# Editing a minibinder against chorismate mutase

The target was chorismate mutase: MVLRLYGIRGATTVKENESQEILKETGRLLETIMQENRLLEENVVSIIFTTTPDLNAEFPAKAARQLGLNNTPLLGTVEADVPHGLPKCIRILIHAYLETGSEIKHVYLNEAVNLRPDMVQKTLSW

The starting minibinder was: NRPLYVIFRDENGKYTLEELDLEDYLDDDGDVDYDKLDALADEYGARVVALMYKDKDGNKVVVTYQ

Predicted complex (target, then binder):
């Protein structure tokens, strides 16, 4: 078995700067990323959470503890305050070991779907 | 009808967009059935590179492959 370190990312948005909204949507995003990539905590090296500056009512990393990720290093930080950036956005970056050649799936939820892949998706209205 | 939009990339690097019926591509738990999508990609001589759909609560989901 040959393992390789992968970066796995996702993003979501919340409707309000409110602790329970931040925890719910962070938890949903993290759980979805882990399920889509079949991750177990033992595979995960670290998880980084970012929020846009308009989200300061709660630590997103708390959602990971609520999901039972008690041994994983977690880091939370603030995203650059770019005026044309997506507001009320939470991003997750996971570093995890998976078998070499694994198909990595990145996940975008709610209004963060607007960060989706480039050219081909521009012509799709949904 | 709940659409499932899938972007495929063939062996020549050509991208195509397909609109599928999401209900035809769910497993027994109501999650996307990737085995069915892979089988369809094989029929097209292509690989899946992205999915776009709405979940059971009406929330938008995008999944992209590395």
């Amino acid at each position: 078995m040959v393992l390789r370190l992968y970066g796995i990312r996702g993003a979501t948005t919340v409707k309000e700067n409110e602790s329970q909204e931040i925890l719910k949507e962070t938890g949903r995003l993290l759980e979805t990323i882990m399920q889509e990539n079949r991750l177990l905590e033992e595979n995960v090296v670290s998880i980084i959470f970012t929020t846009t500056p308009d989200l300061n009512a709660e630590f997103p990393a708390k959602a990971a503890r609520q999901l039972g990720l008690n041994n994983t290093p977690l880091l939370g930080t603030v995203e650059a305050d770019v005026p044309h950036g997506l507001p009320k956005c939470i991003r997750i970056l996971i570093h995890a070991y998976l078998e070499t050649g694994s198909e990595i799936k990145h996940v975008y939820l709610n209004e963060a779907v607007n960060l989706r892949p480039d050219m081909v998706q521009k012509t799709l209205s949904w | 009808n709940r659409p499932l939009y899938v972007i495929f990339r063939d062996e020549n690097g050509k991208y195509t967009l397909e609109e599928l019926d999401l209900e035809d591509y769910l497993d027994d738990d109501g999650d996307v059935d990737y085995d069915k999508l892979d089988a369809l990609a094989d029929e097209y001589g292509a690989r899946v590179v992205a999915l776009m759909y709405k979940d059971k609560d009406g929330n938008k989901v995008v999944v992209t492959y590395q």

Every structure and binding outcome described here was predicted by computation rather than measured.

## The binder's sheet and the target's strand

The first mutant was K60M, on the binder's fourth strand. K60 paired its backbone with target N110, rested against V113 and W126, and hydrogen-bonded to the W126 backbone. With K60M, predicted binding went down. Methionine kept N110 and V113 but let go of W126, suggesting that contact with the target's tail mattered.

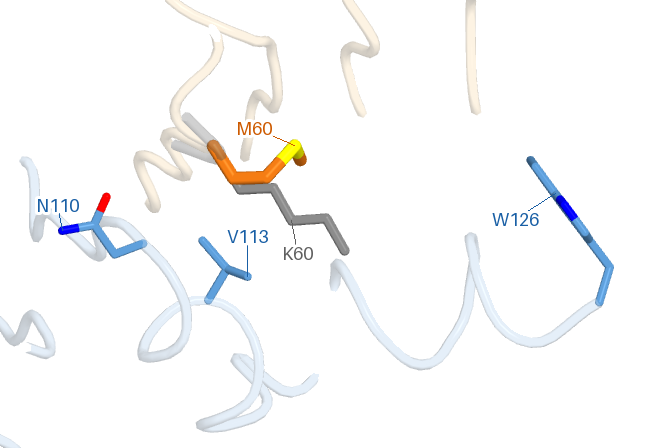
K60M is shown by target N110, V113 and W126, with the old side chain gray, the new one orange and target residues blue. Throughout, dashed lines are the polar contacts of just the one model drawn; some don't hold up in repeat predictions, and the text doesn't count them.

V63E, further along that strand, replaced a valine lying against target K105. Against the working design, still the starting sequence, it lost heavily on predicted affinity. No reliable bound arrangement emerged, so contacts could not explain the loss; perhaps glutamate was repelled by nearby target E36.

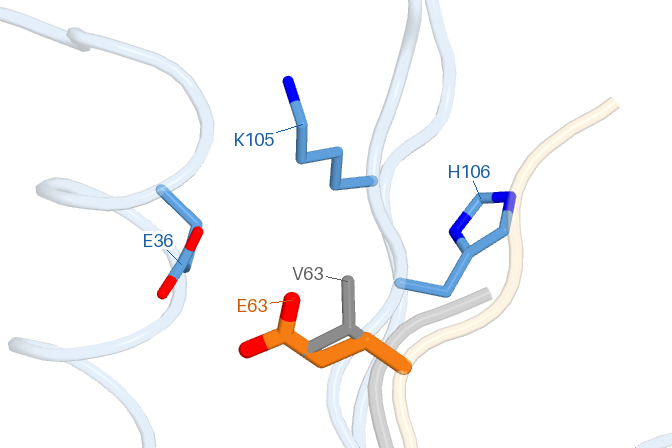
V63E is overlaid on the earlier design's pose, with target E36, K105 and H106.

Y53E changed a third-strand tyrosine that only grazed target W126. The modelled interface was likely worse than the working design's. Glutamate grazed W126 too, but binder K60 lost its backbone bond to target N110, and binder Y34 its packing against target E36. The cost may have been indirect, since glutamate supports sheets less well than tyrosine.

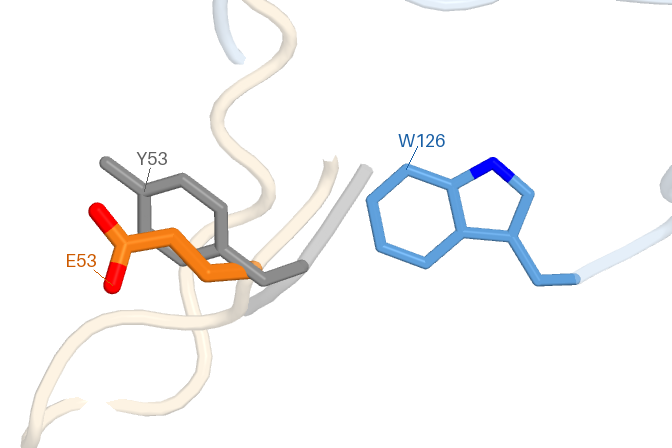
Y53E is shown with target W126.

T64N altered a fourth-strand threonine whose backbone paired with target H106. Its predicted binding resembled that of the working design. Asparagine kept the pairing and both touched and hydrogen-bonded to target R116, without evident benefit, so threonine stayed.

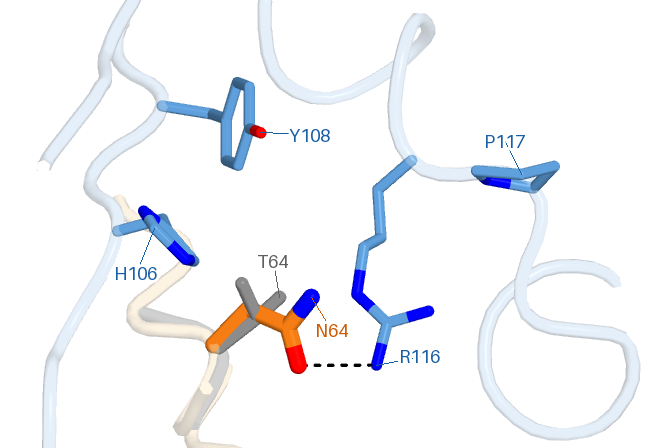
T64N is shown with target H106, Y108, R116 and P117.

## Where the target's strand meets its helices

V62M changed a fourth-strand valine that paired with target Y108 and nestled among Y108, V113, R116 and W126. Predicted binding went up sharply, and this mutant became the working design. Methionine traded W126 for target V120 and kept the rest, probably because its longer, flexible side chain filled the hollow better. Binder K60 lost its hydrogen bond to target W126, which therefore seemed dispensable.

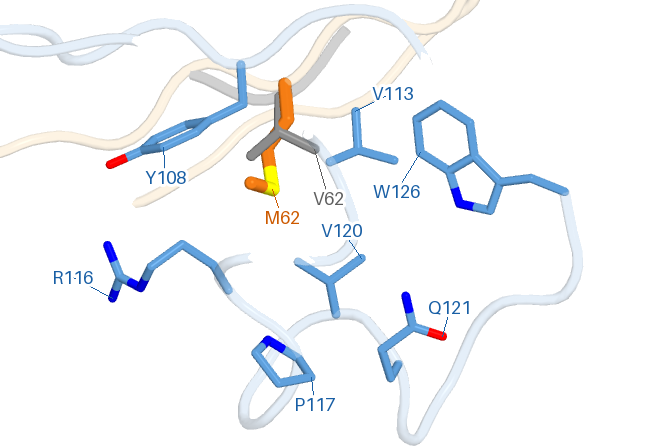
V62M is shown among target Y108, V113, R116, V120 and W126.

The next mutant combined Y15F, K60P and M62I. Second-strand Y15 touched target M119, K60 touched target N110, V113 and W126, and M62 occupied the hollow. The combination lost heavily to the working design on predicted affinity. F15 and P60 kept their partners, while I62 no longer reached target R116 or V120. Shorter reach plausibly contributed, though M62I was never isolated.

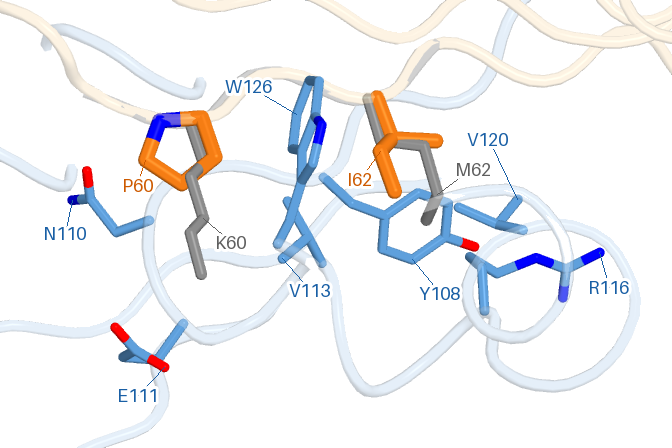
M62I and K60P are shown with target Y108, N110, V113, R116, V120 and W126.

K60P then came with V61I and V63F, replacing fourth-strand valines that touched target L109 and K105, respectively. The computed interface was likely far worse than the working design's. P60 lost target W126, I61 kept L109, and F63 left K105 for target T32, E36 and V107. The bulky ring may have disturbed the fit, but its share was unclear.

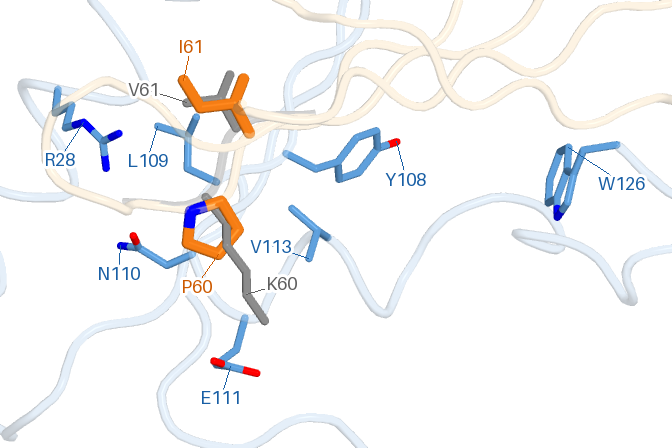
K60P and V61I are shown with target L109, N110, V113 and W126.

Y15I, Y53L and D57A came together. Y15 leaned on target M119, Y53 brushed target W126, and loop residue D57 had no lasting partner. Predicted binding was much like the working design's, and the edits were set aside. I15 released M119, which binder A50 picked up, perhaps in compensation; L53 and A57 stayed peripheral.

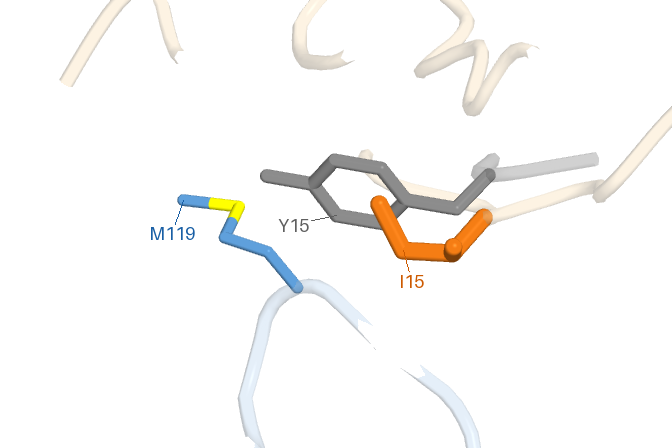
Y15I is shown with target M119.

M62D replaced the methionine lying among target Y108, V113, R116 and V120. Predicted binding fell steeply. The binder could not be placed with confidence, probably because a short, charged side chain would shed water at great cost without filling this largely nonpolar hollow.

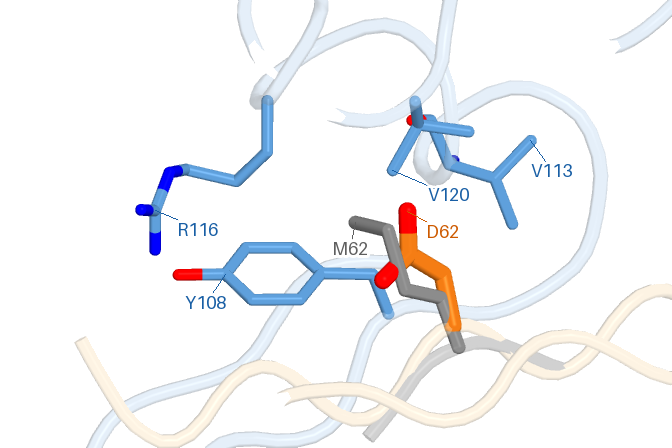
M62D is overlaid on the earlier design's pose, with target Y108, V113, R116 and V120.

K60P was next made alone, removing the lysine that lay along target N110, V113 and W126. Against the working design, it lost on predicted affinity. Proline kept the N110 backbone bond, presumably through its carbonyl, but packed only against V113. As with methionine, losing W126 may have mattered, and proline also tends to distort strands.

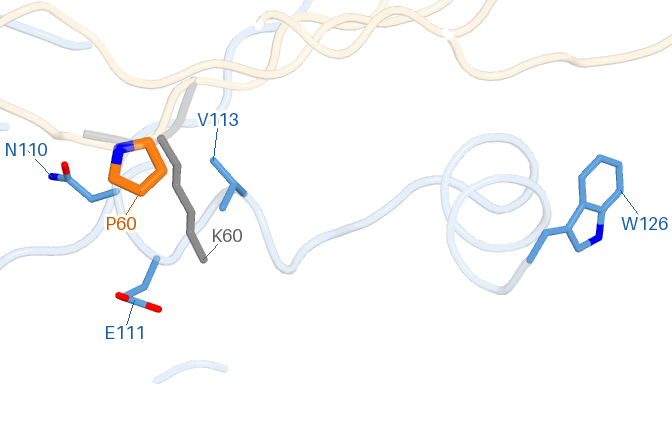
K60P is shown with target N110, E111, V113 and W126.

## The target's tail and the rim of the interface

Y5F, L17M and V63S changed residues on the first, second and fourth strands that touched target L124, T123 and K105, respectively. The modelled interface was likely much poorer than the working design's. F5 moved to target T123 and W126, M17 only skimmed K122, and S63 exchanged K105 packing for a hydrogen bond to E36. Lost packing at binder positions 17 and 63 was a plausible cause, though neither was isolated.

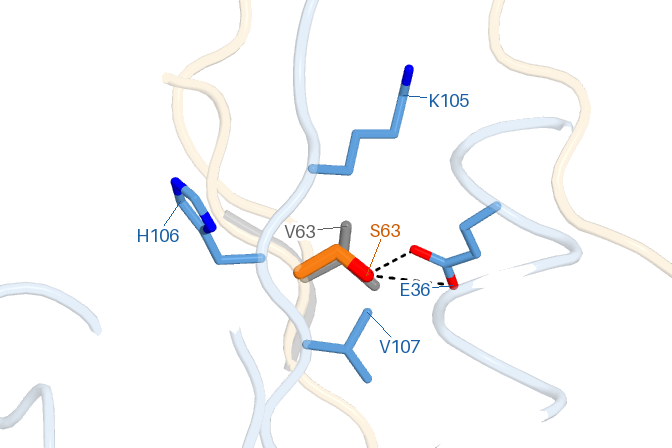
V63S is shown with target E36, K105, H106 and V107.

K14E reversed a second-strand charge that had no regular contact with the target. Predicted binding resembled the working design's, and the edit was not adopted. Glutamate also stayed clear of the target, which probably explained the indifference, although binder Y5 gained target W126.

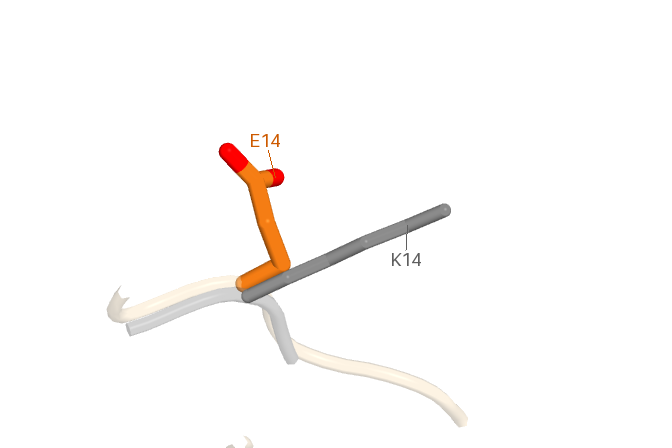
K14E is shown with no target residue close enough to draw.

N59K changed a fourth-strand asparagine that lightly touched target R28 and N110. Predicted binding stayed put, as did the working design. Lysine lay against R28 and formed a salt bridge with target E25, but also approached target K24, so attraction and repulsion may have cancelled.

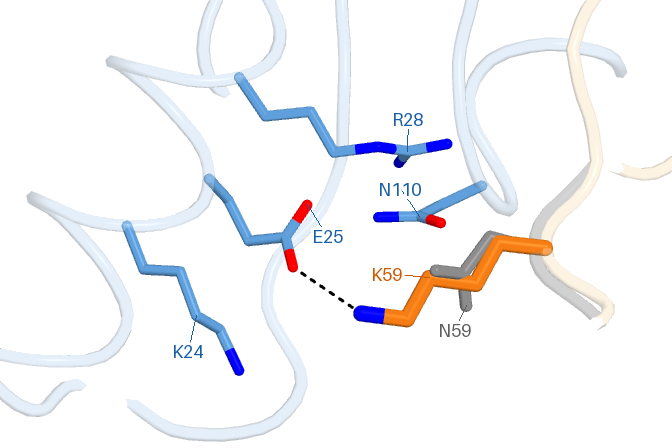
N59K is shown with target K24, E25, R28 and N110.

K14E returned alongside D31N, in a loop, and A50G, on the third strand. None of the old residues consistently touched the target. This mutant won on predicted affinity and became the working design, with all three edits carried forward. E14 and N31 stayed clear, while G50 grazed target M119, which now also met binder M52 and M62. Removing alanine's methyl may have let M119 settle closer. K14E alone had been neutral, but A50G and D31N were never separated.

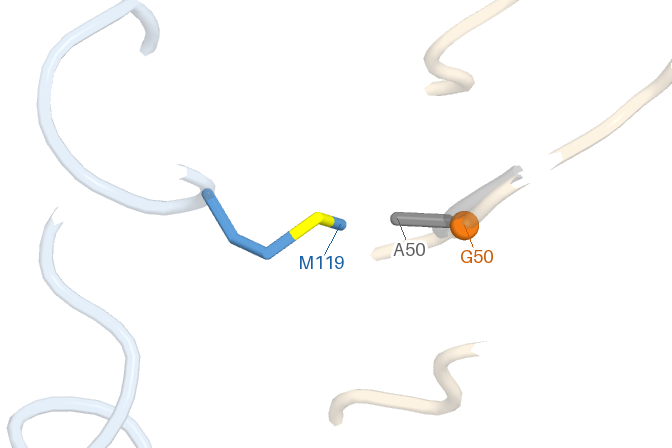
A50G is shown with target M119.

## Along the paired strands

T64Y replaced a threonine that by now, besides pairing with target H106, touched Y108, R116 and M119 and hydrogen-bonded to R116. The computed interface was likely worse than the working design's. Tyrosine kept the pairing and lay against target H106, P117 and M119, but lost Y108 and R116. The ring was probably too large for threonine's niche.

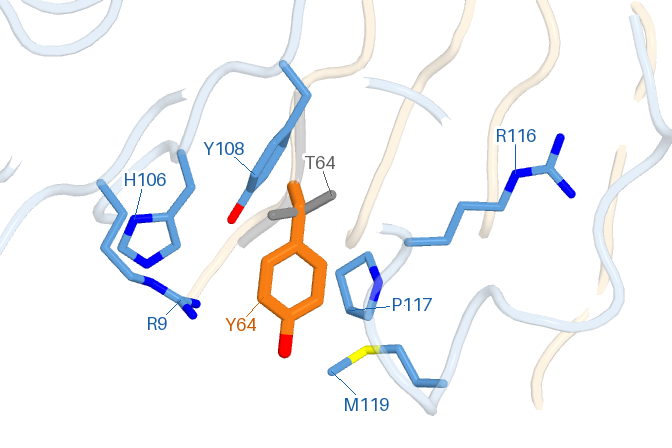
T64Y is shown with target H106, Y108, R116, P117 and M119.

T64S trimmed a methyl from the same threonine beside target Y108 and R116. Predicted binding was similar to the working design's, so threonine was retained. Serine kept the H106 pairing, the R116 hydrogen bond and the M119 contact, suggesting that a small polar side chain sufficed.

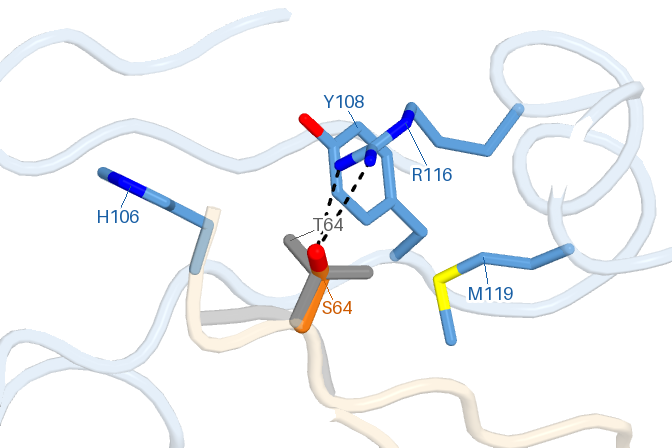
T64S is shown with target H106, Y108, R116 and M119.

K60P, V63I and T64A together altered the lysine on target W126, the valine on target K105 and the threonine bonded to target R116. Predicted binding went down. I63 added target E36 and V107, but P60 lost W126 and A64 kept only its backbone pairing. Proline had been costly alone and could have accounted for the drop.

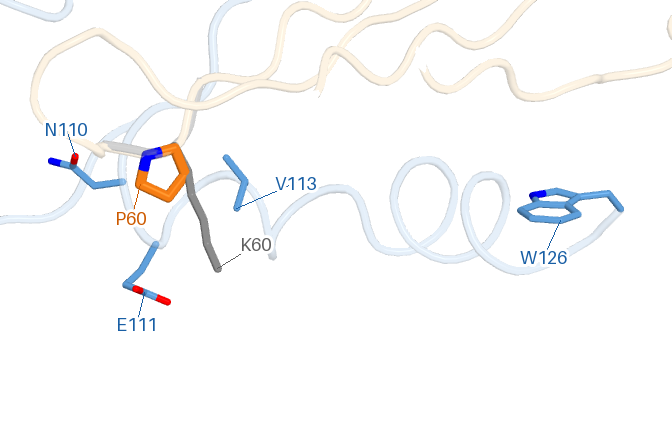
K60P is shown with target N110, E111, V113 and W126.

I7L, K60H and V63N changed first-strand I7, which touched target M119, along with the same lysine and valine. Against the working design, this mutant lost heavily on predicted affinity. No dependable complex emerged to show why, though asparagine's poor fit to strands may have contributed.

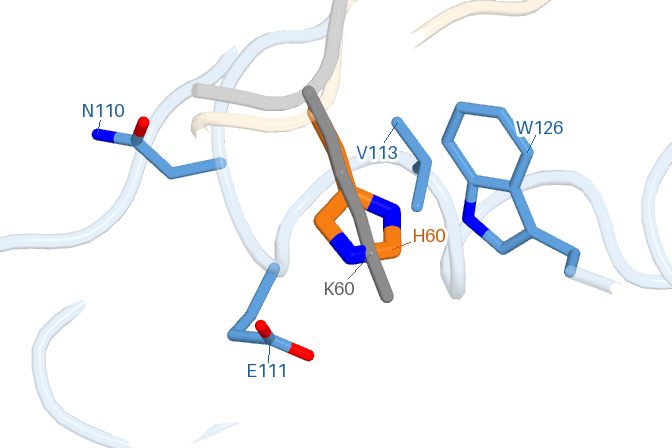
K60H is shown with target N110, E111, V113 and W126.

## The whole interface

The best design carried K14E, D31N, A50G and V62M. Its interface was modelled with confidence, and its predicted binding was far better than the starting design's.

Its sequence was: NRPLYVIFRDENGEYTLEELDLEDYLDDDGNVDYDKLDALADEYGARVVGLMYKDKDGNKVMVTYQ

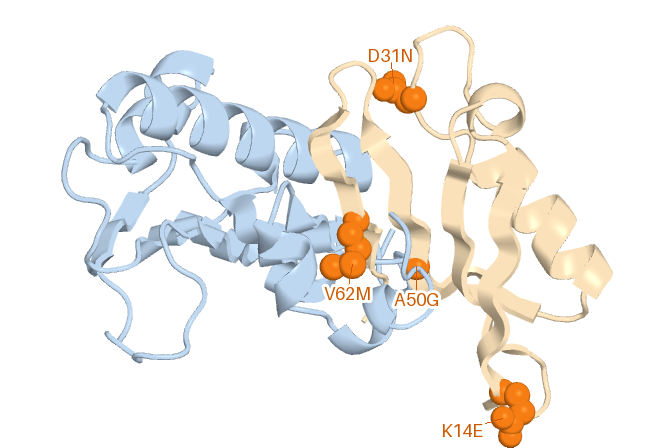
The whole complex is shown with the target pale blue, the binder pale orange and side chains that differ from the start as orange spheres.

The predictions favored a binder strand whose backbone paired with target N110, Y108 and H106 through positions 60, 62 and 64. The clearest preference was at binder position 62, for a long, flexible, nonpolar methionine among target Y108, V113, R116 and M119. Position 60 did best with lysine reaching target W126, position 63 with valine against target K105, and position 64 with a small polar residue near target R116. Binder Y5, I7, L17 and M52 offered a mostly nonpolar bed for the target's tail, possibly helped by glycine at 50.

The predictions argued against acidic residues at binder positions 53, 62 and 63, proline or methionine at 60, and tyrosine at 64. Lone charge changes at positions 14 and 59 brought no predicted gain, even when they added a salt bridge.